The binder covers a patch of its target where a helical stretch lies beside beta strands, with a loop at the edge. The target is a DUF2996 domain-containing protein from Anthocerotibacteraceae, and the binder is a nanobody, numbered sequentially along its chain. All structures and binding effects here are computed estimates that only experiments could confirm.

Target sequence: MTAERPPKKVAPVVNLPEFLSSDLGPALTNAMQGAGARDLQLSLGNDNLKAEWDLGREDYTFILYFDEETVEGRKTLVSSRQGKGEISEMFMPPERGFVKVDSATMVELLMLKFTTTLSWLTKPVVAVKGTP

Starting nanobody: QVQLQESGGGLVQPGGSLRLSCAASGSFSDDAVVGWYRQVPGKERELVATIDGDGNTIFADSARGRFTISRGNAKNTVYLQMNNLKPEDTAVYYCWSRLRFNPSSKTWGQGTQVTVSS

Here is the predicted structure of the unmutated complex.
Amino acid sequence: MTAERPPKKVAPVVNLPEFLSSDLGPALTNAMQGAGARDLQLSLGNDNLKAEWDLGREDYTFILYFDEETVEGRKTLVSSRQGKGEISEMFMPPERGFVKVDSATMVELLMLKFTTTLSWLTKPVVAVKGTP
Amino acid sequence: QVQLQESGGGLVQPGGSLRLSCAASGSFSDDAVVGWYRQVPGKERELVATIDGDGNTIFADSARGRFTISRGNAKNTVYLQMNNLKPEDTAVYYCWSRLRFNPSSKTWGQGTQVTVSS
Repeated sequence: MTAERPPKKVAPVVNLPEFLSSDLGPALTNAMQGAGARDLQLSLGNDNLKAEWDLGREDYTFILYFDEETVEGRKTLVSSRQGKGEISEMFMPPERGFVKVDSATMVELLMLKFTTTLSWLTKPVVAVKGTP
Repeated sequence: QVQLQESGGGLVQPGGSLRLSCAASGSFSDDAVVGWYRQVPGKERELVATIDGDGNTIFADSARGRFTISRGNAKNTVYLQMNNLKPEDTAVYYCWSRLRFNPSSKTWGQGTQVTVSS
């Protein structure tokens, strides 16, 4: 019982929609816009966050499901484009032993997938952030 | 910490529109996320929409395409424009704010009733 009691300020999230709308969503929006997401639209369902961009062209979409309605529980990522079907995969499965299950880590992993693995986004121009 | 006051609720027919206002006692921080939740009696509050200091917005699926959210000129007001209202939009609407990545900074308004009935 004493092992792995992470009393960080984000650990006691009792309201998943609040985490999605106030933590994950804003951070993800900033990262995706910096990576060239045109016409980005984020929306929330009861247990998920959906992102859609490049509408009218590629129609990229992903939906991140929180299968147990908790930040630290099982998550399923569904991604698709332009009616080409969809891919469903586990996201940050607990068995992988992630040290931090927070918005920063989720953004990092999502951006890696979409900028490098799928190339649906471009790597951001780093110097632009923080430059007046 | 800011205090929040909602206004603009009322009775409207289906298909109608309302504009809710949320006035803060001071300026919202650039790090603040401001938004709206709603509550139907007997149910938990649910997100409607949020806006952050950069103007980025997030909507619940049920509100997407019908509602818009915006900030006022002086950084102390946020508006929710609700169009094409449906009976299922009937609820008490609460303005809400917190600092990004700091849930303990959360504050709520008193709520304003929206009733959509034929």

Each candidate is made from, and compared with, the baseline: the best design so far. Edits always name binder residues.

## Candidate 1: R98H

In the R98H variant, the binder's predicted hold on the target is weaker. R98, in CDR3, packs against target E18 and S22 and forms salt bridges with E18 and D23. Histidine is shorter and mostly neutral, so it probably cannot serve this acidic patch. The candidate has no reliable pose, and R98 stays.

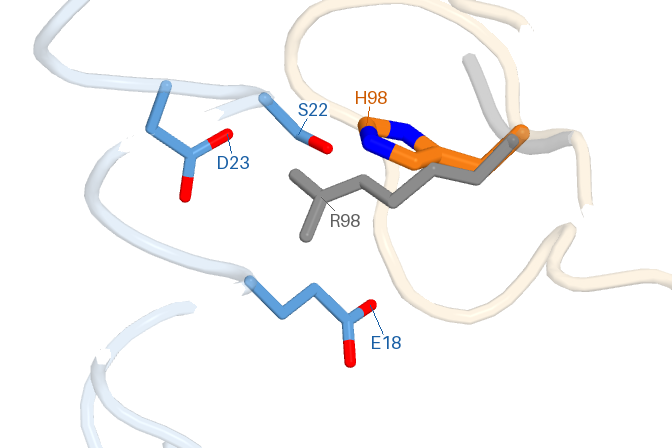
R98H overlaid on the baseline pose near target E18, S22 and D23, with the old side chain gray, the new one orange and target residues blue. The close-ups each come from a single predicted structure, whose polar contacts are dashed; a bond that most other predictions lack is treated as absent in the text.

## Candidate 2: I58G

For I58G, the computed binding call is weakened relative to the baseline. I58, in CDR2, lies against target S21, G25 and L44, spanning helix and strand. Glycine removes that hydrophobic side chain and loosens the backbone, which may explain why no dependable pose emerges.

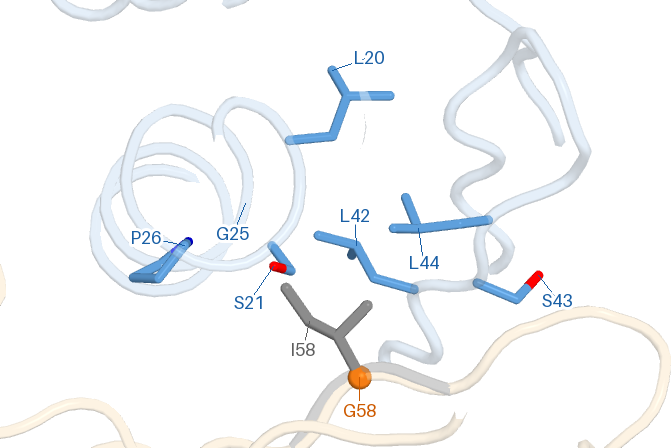
I58G overlaid on the baseline pose near target S21, G25 and L44.

## Candidate 3: T57P

Predicted affinity following T57P turns out much higher. This CDR2 position only grazes target L42, before and after, and binder N56 even loses its hydrogen bond to target N30. Proline restricts the backbone, so it may steady the loop next to I58, which now also reaches L42. T57P joins the baseline.

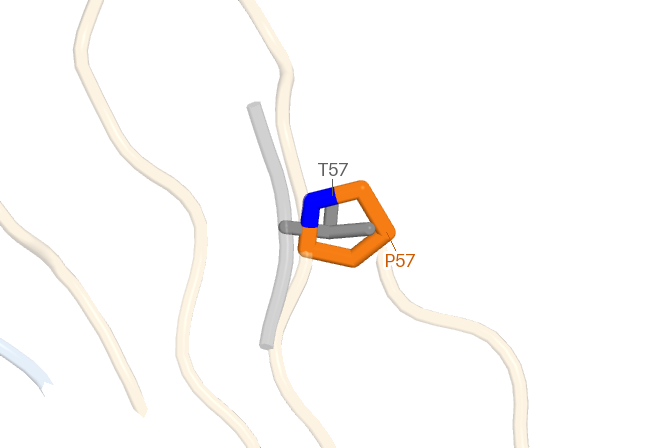
Close-up of T57P, with no target residue near enough to draw.

## Candidate 4: I58V+F59L

Provided I58V+F59L is present, the binder's hold is expected to loosen greatly. In the baseline, I58 contacts target S21, G25, L42 and L44, while its neighbor F59 makes a backbone-to-backbone hydrogen bond with L44. Both replacements are hydrophobic but smaller and may leave gaps. No pose is trustworthy, and either edit could be responsible.

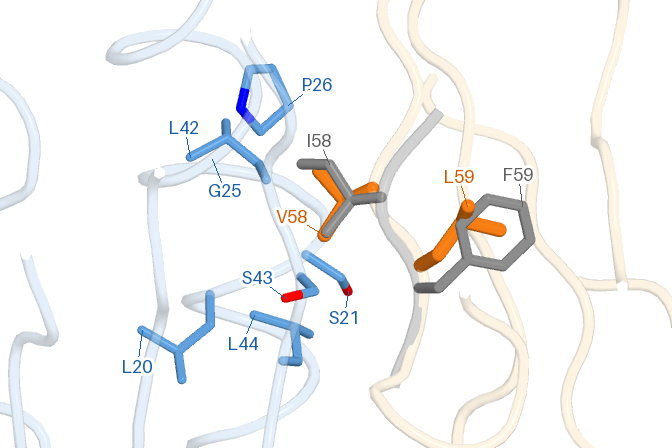
I58V+F59L beside target S21, G25, L42 and L44.

## Candidate 5: I58S+R100S

Put simply, I58S+R100S makes the modelled binder stick far less tightly. Serine is small and polar, an unlikely substitute for I58 against the target's leucines or for the long CDR3 side chain of R100 against target P26. The candidate finds no convincing pose, and the two effects cannot be separated.

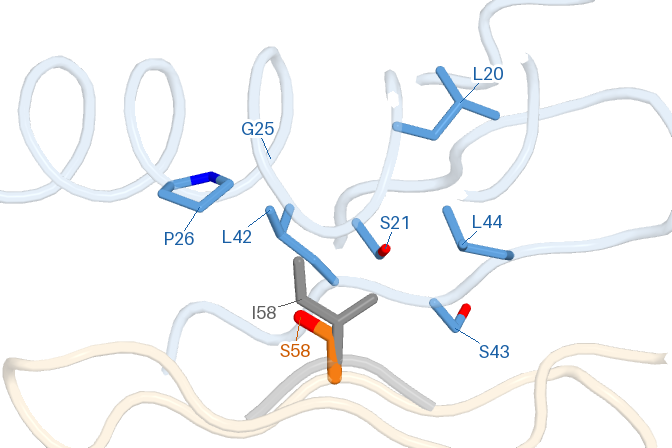
I58S overlaid on the baseline pose near target S21, G25, L42 and L44.

## Candidate 6: V33I+D54E

The model says V33I+D54E strengthens the interface. In CDR1, I33 rests on target S22 as valine did, and its extra carbon may give a closer fit. Position 54, in CDR2, has no lasting target contact with either acid. Neither edit is tested alone, so they share the credit and both enter the baseline.

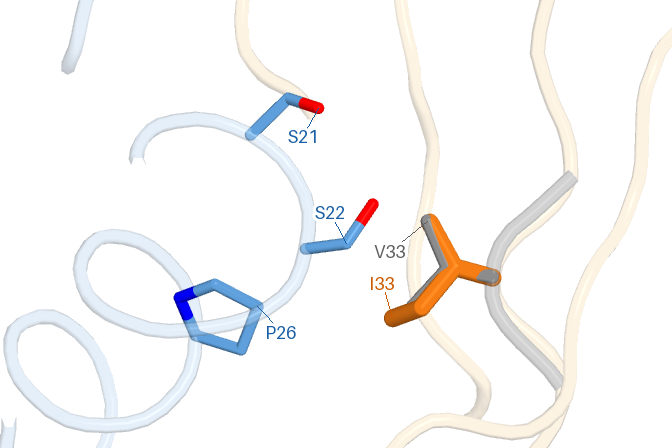
V33I beside target S21, S22 and P26.

## Candidate 7: S29G+A32Y

In the S29G+A32Y variant, the predicted hold is weaker. Neither CDR1 position steadily touches the target, before or after. Elsewhere, binder I33 gains contact with target P26, and R98 recovers a salt bridge to D23 that the current baseline lacks. These gains do not explain the decline, and the pair is dropped.

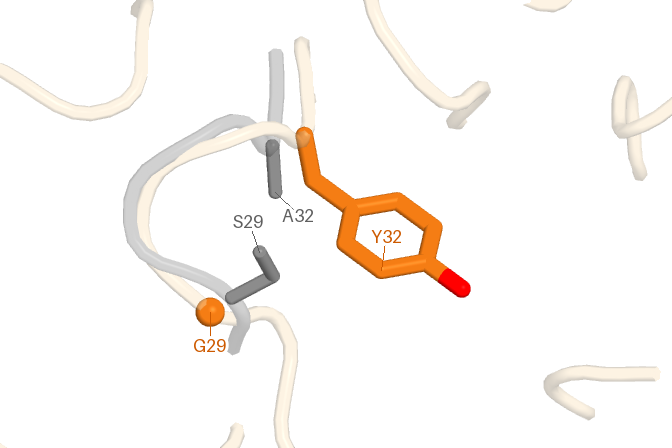
Close-up of S29G+A32Y, with no target residue close enough to show.

## Candidate 8: I58F+F59D

For I58F+F59D, the computed call is severely weakened binding. Phenylalanine may crowd the space I58 fills between helix and strand. Aspartate puts a charge at position 59, whose backbone bonds with target L42 and L44 in this baseline. Either change could disturb that pairing, and no reliable pose remains.

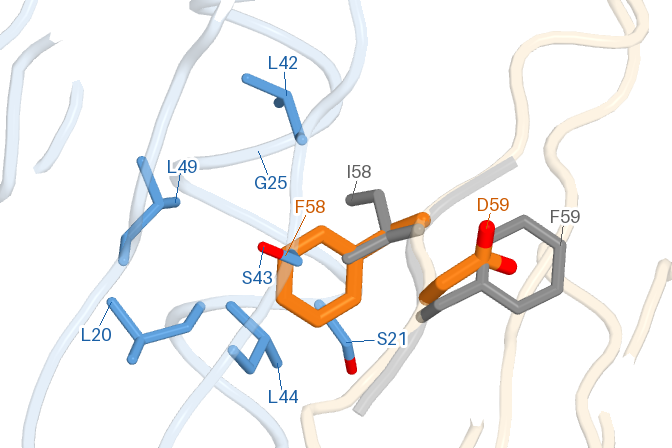
I58F+F59D overlaid on the baseline pose near target S21, G25, L42 and L44.

## Candidate 9: I58L+R98F

Predicted affinity following I58L+R98F turns out much lower, with no settled pose. Leucine keeps the size of I58 but branches differently, while phenylalanine cannot reproduce R98's salt bridge to target E18. Since R98 changes too, this candidate cannot show whether leucine alone would fit.

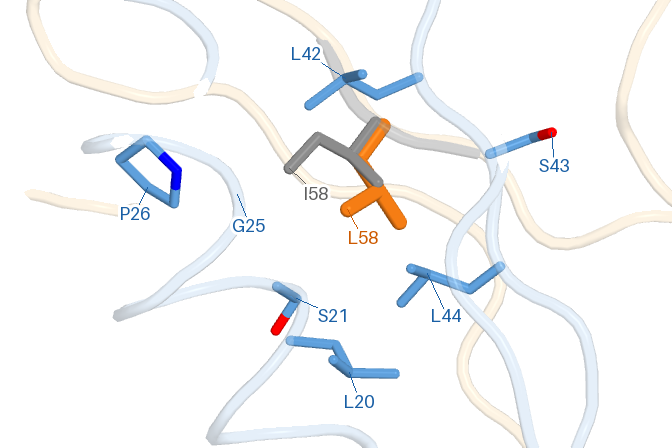
I58L overlaid on the baseline pose near target S21, G25, L42 and L44.

## Candidate 10: A32Y

With A32Y alone, the hold is expected to loosen. Like alanine, the tyrosine makes no steady target contact, and binder R98 again gains its salt bridge to target D23. The bulky ring might disturb the binder's own loops, though the contacts give no answer. A32Y could therefore account for the decline in candidate 7.

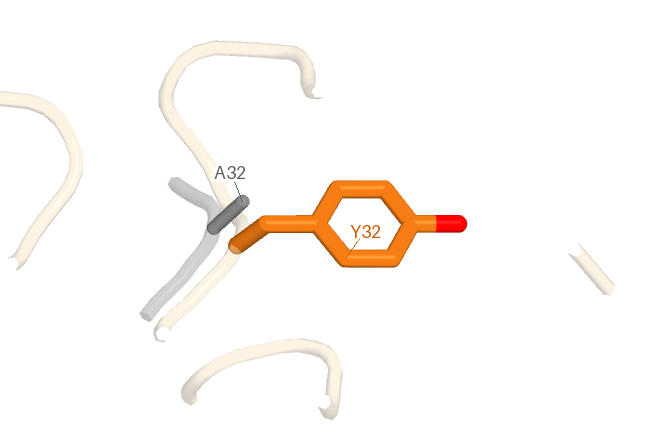
Close-up of A32Y, with no target residue within drawing range.

## Candidate 11: N56R

Put simply, N56R makes the modelled binder stick much less tightly. In the baseline, this CDR2 asparagine sits against target T29 and hydrogen-bonds to Q33. Arginine is longer and charged, probably a poor match for that neutral stretch of helix, and no credible pose results.

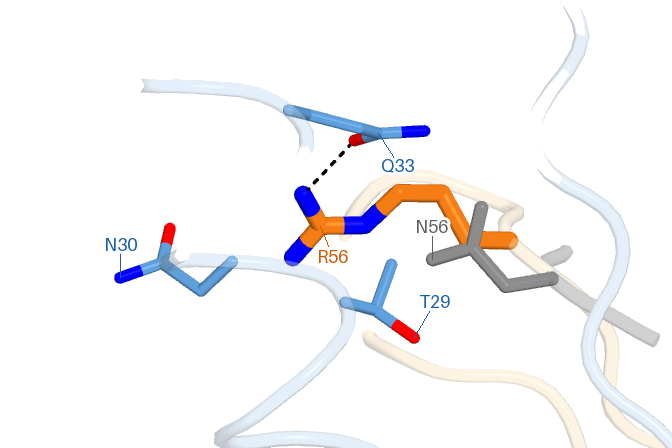
N56R beside target T29, N30 and Q33.

## Candidate 12: T50Y+F59M

The model says T50Y+F59M greatly weakens the interface. T50, in CDR2, nestles against target S21, where a tyrosine ring may not have room. Methionine replaces the rigid ring of F59 with a flexible chain beside target L42 and L44. Without a dependable pose, the cause stays unresolved.

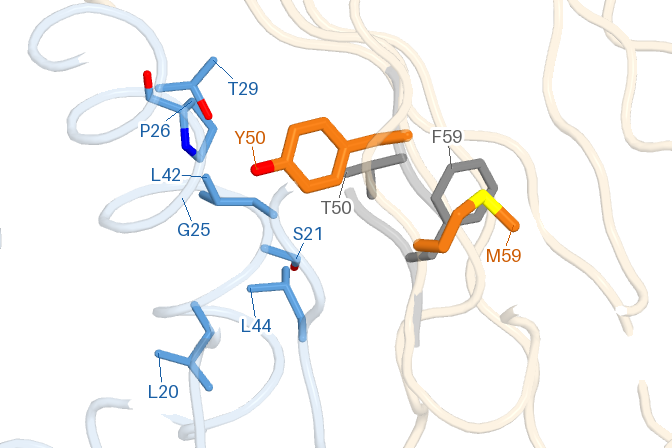
T50Y+F59M beside target S21, L42 and L44.

## Candidate 13: D52Y+P57W

In the D52Y+P57W variant, the predicted hold is far weaker. Binder D52 only brushes target P26, and P57 only brushes L42. Large aromatic rings might seem a way to extend such light contacts, yet no reliable pose forms. Crowding is plausible, as is losing the proline's constraint on CDR2.

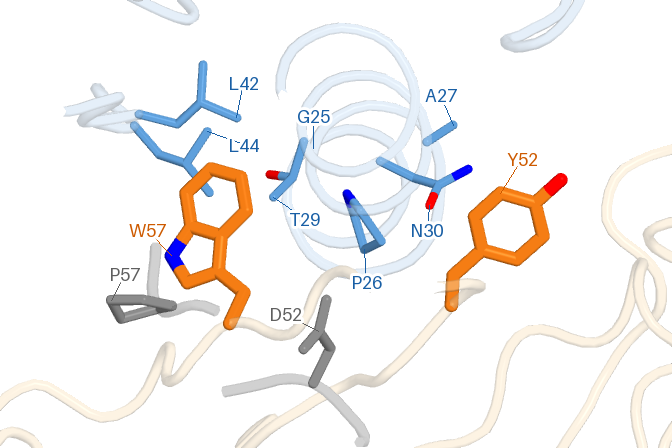
D52Y+P57W beside target P26, T29 and L42.

## Candidate 14: R98S

For R98S, the computed call is sharply weakened binding. Serine gives up the salt bridge to target E18 and the packing on E18 and S22, leaving no steady contact. Binder I58 shifts from target S21 toward P26, while framework Y37 and D61 gain hydrogen bonds to target S21 and S43. These apparently cannot make up for the arginine.

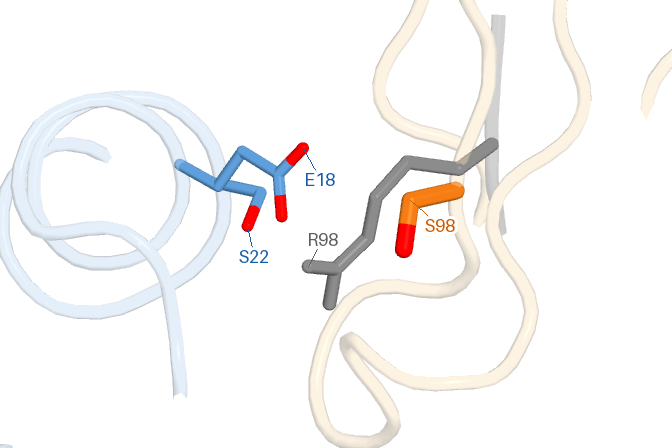
R98S beside target E18 and S22.

## Candidate 15: T50S+I58V

Predicted affinity following T50S+I58V turns out much lower. Each edit trims a methyl group from a residue that touches target S21. The binder adopts a different pose, with S50 hydrogen-bonding to target E68 and R74, and V58 against P94. The move suggests that the trimmed pair no longer anchors the original site.

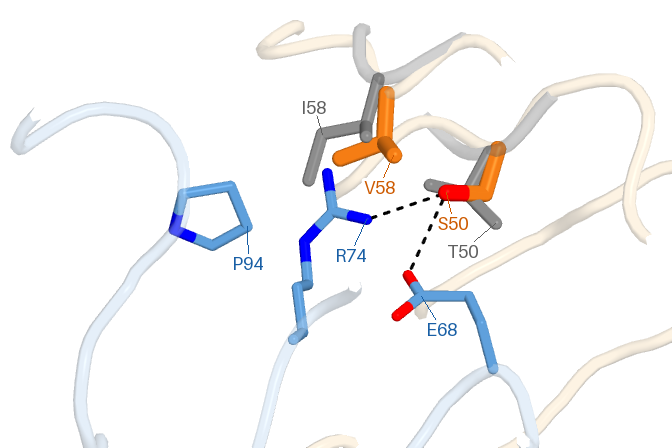
T50S+I58V near target E68, R74 and P94, with the baseline binder overlaid on the candidate's pose.

## Candidate 16: D52V+R98K

Provided D52V+R98K is present, the hold is expected to loosen greatly, and no pose is convincing. Lysine keeps the positive charge facing target E18 but lacks arginine's flat, multiply hydrogen-bonding tip. That may matter, although replacing binder D52 with hydrophobic valine near target P26 could also be the cause.

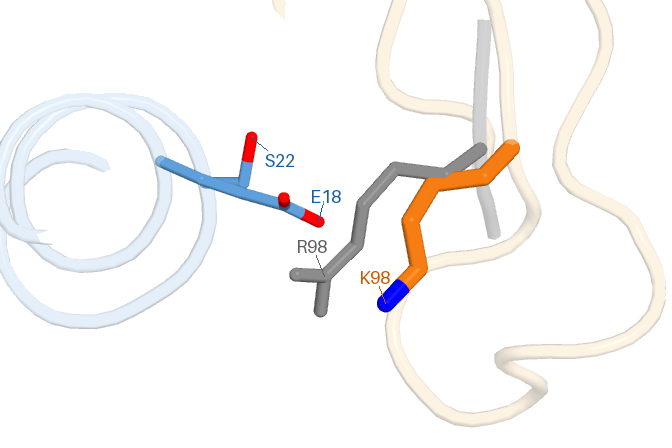
R98K overlaid on the baseline pose near target E18 and S22.

## Candidate 17: S29G+L99A

Put simply, S29G+L99A makes the modelled binder stick more tightly. Neither position contacts the target steadily, before or after. However, binder R98 regains its salt bridge to target D23, and P103 in CDR3 now meets target V14. The smaller residues may let the loops settle differently, though the bridge also appeared in candidates predicted to be weaker. Both edits join the baseline.

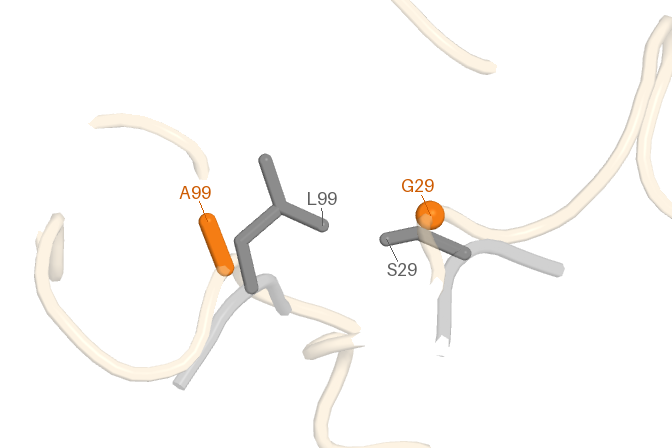
Close-up of S29G+L99A, with no target residue near enough to draw.

## Candidate 18: F59K

The model says F59K greatly weakens the interface. The backbone hydrogen bond to target L44 survives, while binder P103 loses contact with target V14. That loss alone hardly explains so large a drop. The phenylalanine ring may support the binder's structure around CDR2 in a way lysine cannot, so F59 stays.

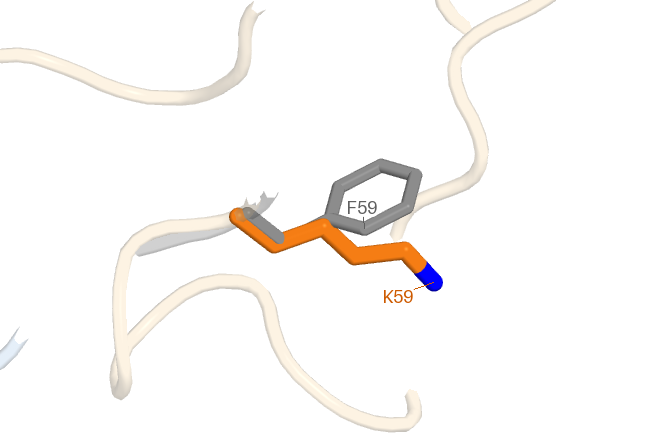
Close-up of F59K, with no target residue close enough to show.

## What this target wants from a binder

The best design overall is candidate 17, carrying S29G+V33I+D54E+T57P+L99A. It has a confidently modelled interface and is predicted to bind far better than the starting nanobody.

Final nanobody: QVQLQESGGGLVQPGGSLRLSCAASGSFGDDAIVGWYRQVPGKERELVATIDGEGNPIFADSARGRFTISRGNAKNTVYLQMNNLKPEDTAVYYCWSRARFNPSSKTWGQGTQVTVSS

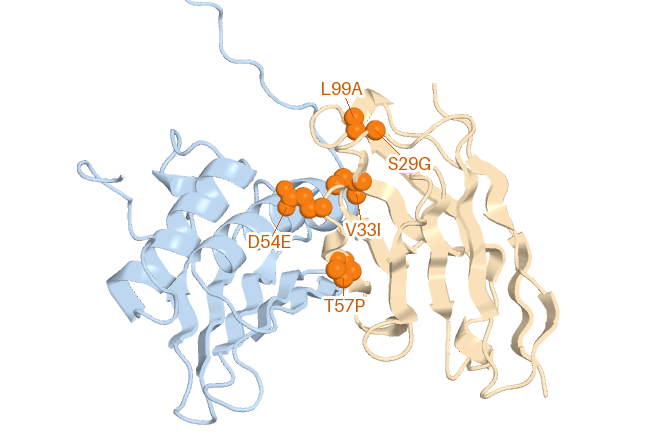
The whole final complex, with the target pale blue, the binder pale orange and side chains that differ from the start as orange spheres.

The predictions favor positive charge from CDR3 against target E18 and D23. Binder R98 pairs with both, R100 with D23 and K106 with E18, while W96 lies against E18. Arginine is preferred at 98, where every candidate with a replacement fares worse.

Between helix and strand, they favor a close, largely hydrophobic fit: binder I58 against target S21, G25, L42 and L44, flanked by compact T50 and framework L47, with I33 on target S22. Neutral N56 suits target T29 and Q33. Binder F59 and D61 bond through their backbones to target L44, and phenylalanine is preferred at 59. Framework R64 reaches target Q41 and E52, though no edit tests it.

The predicted gains come from leaving this core intact and adjusting its surroundings, above all with proline at 57. The predictions argue against replacing I58, F59 or R98, putting arginine at 56, or adding large rings at 32 or in the combinations tried around CDR2.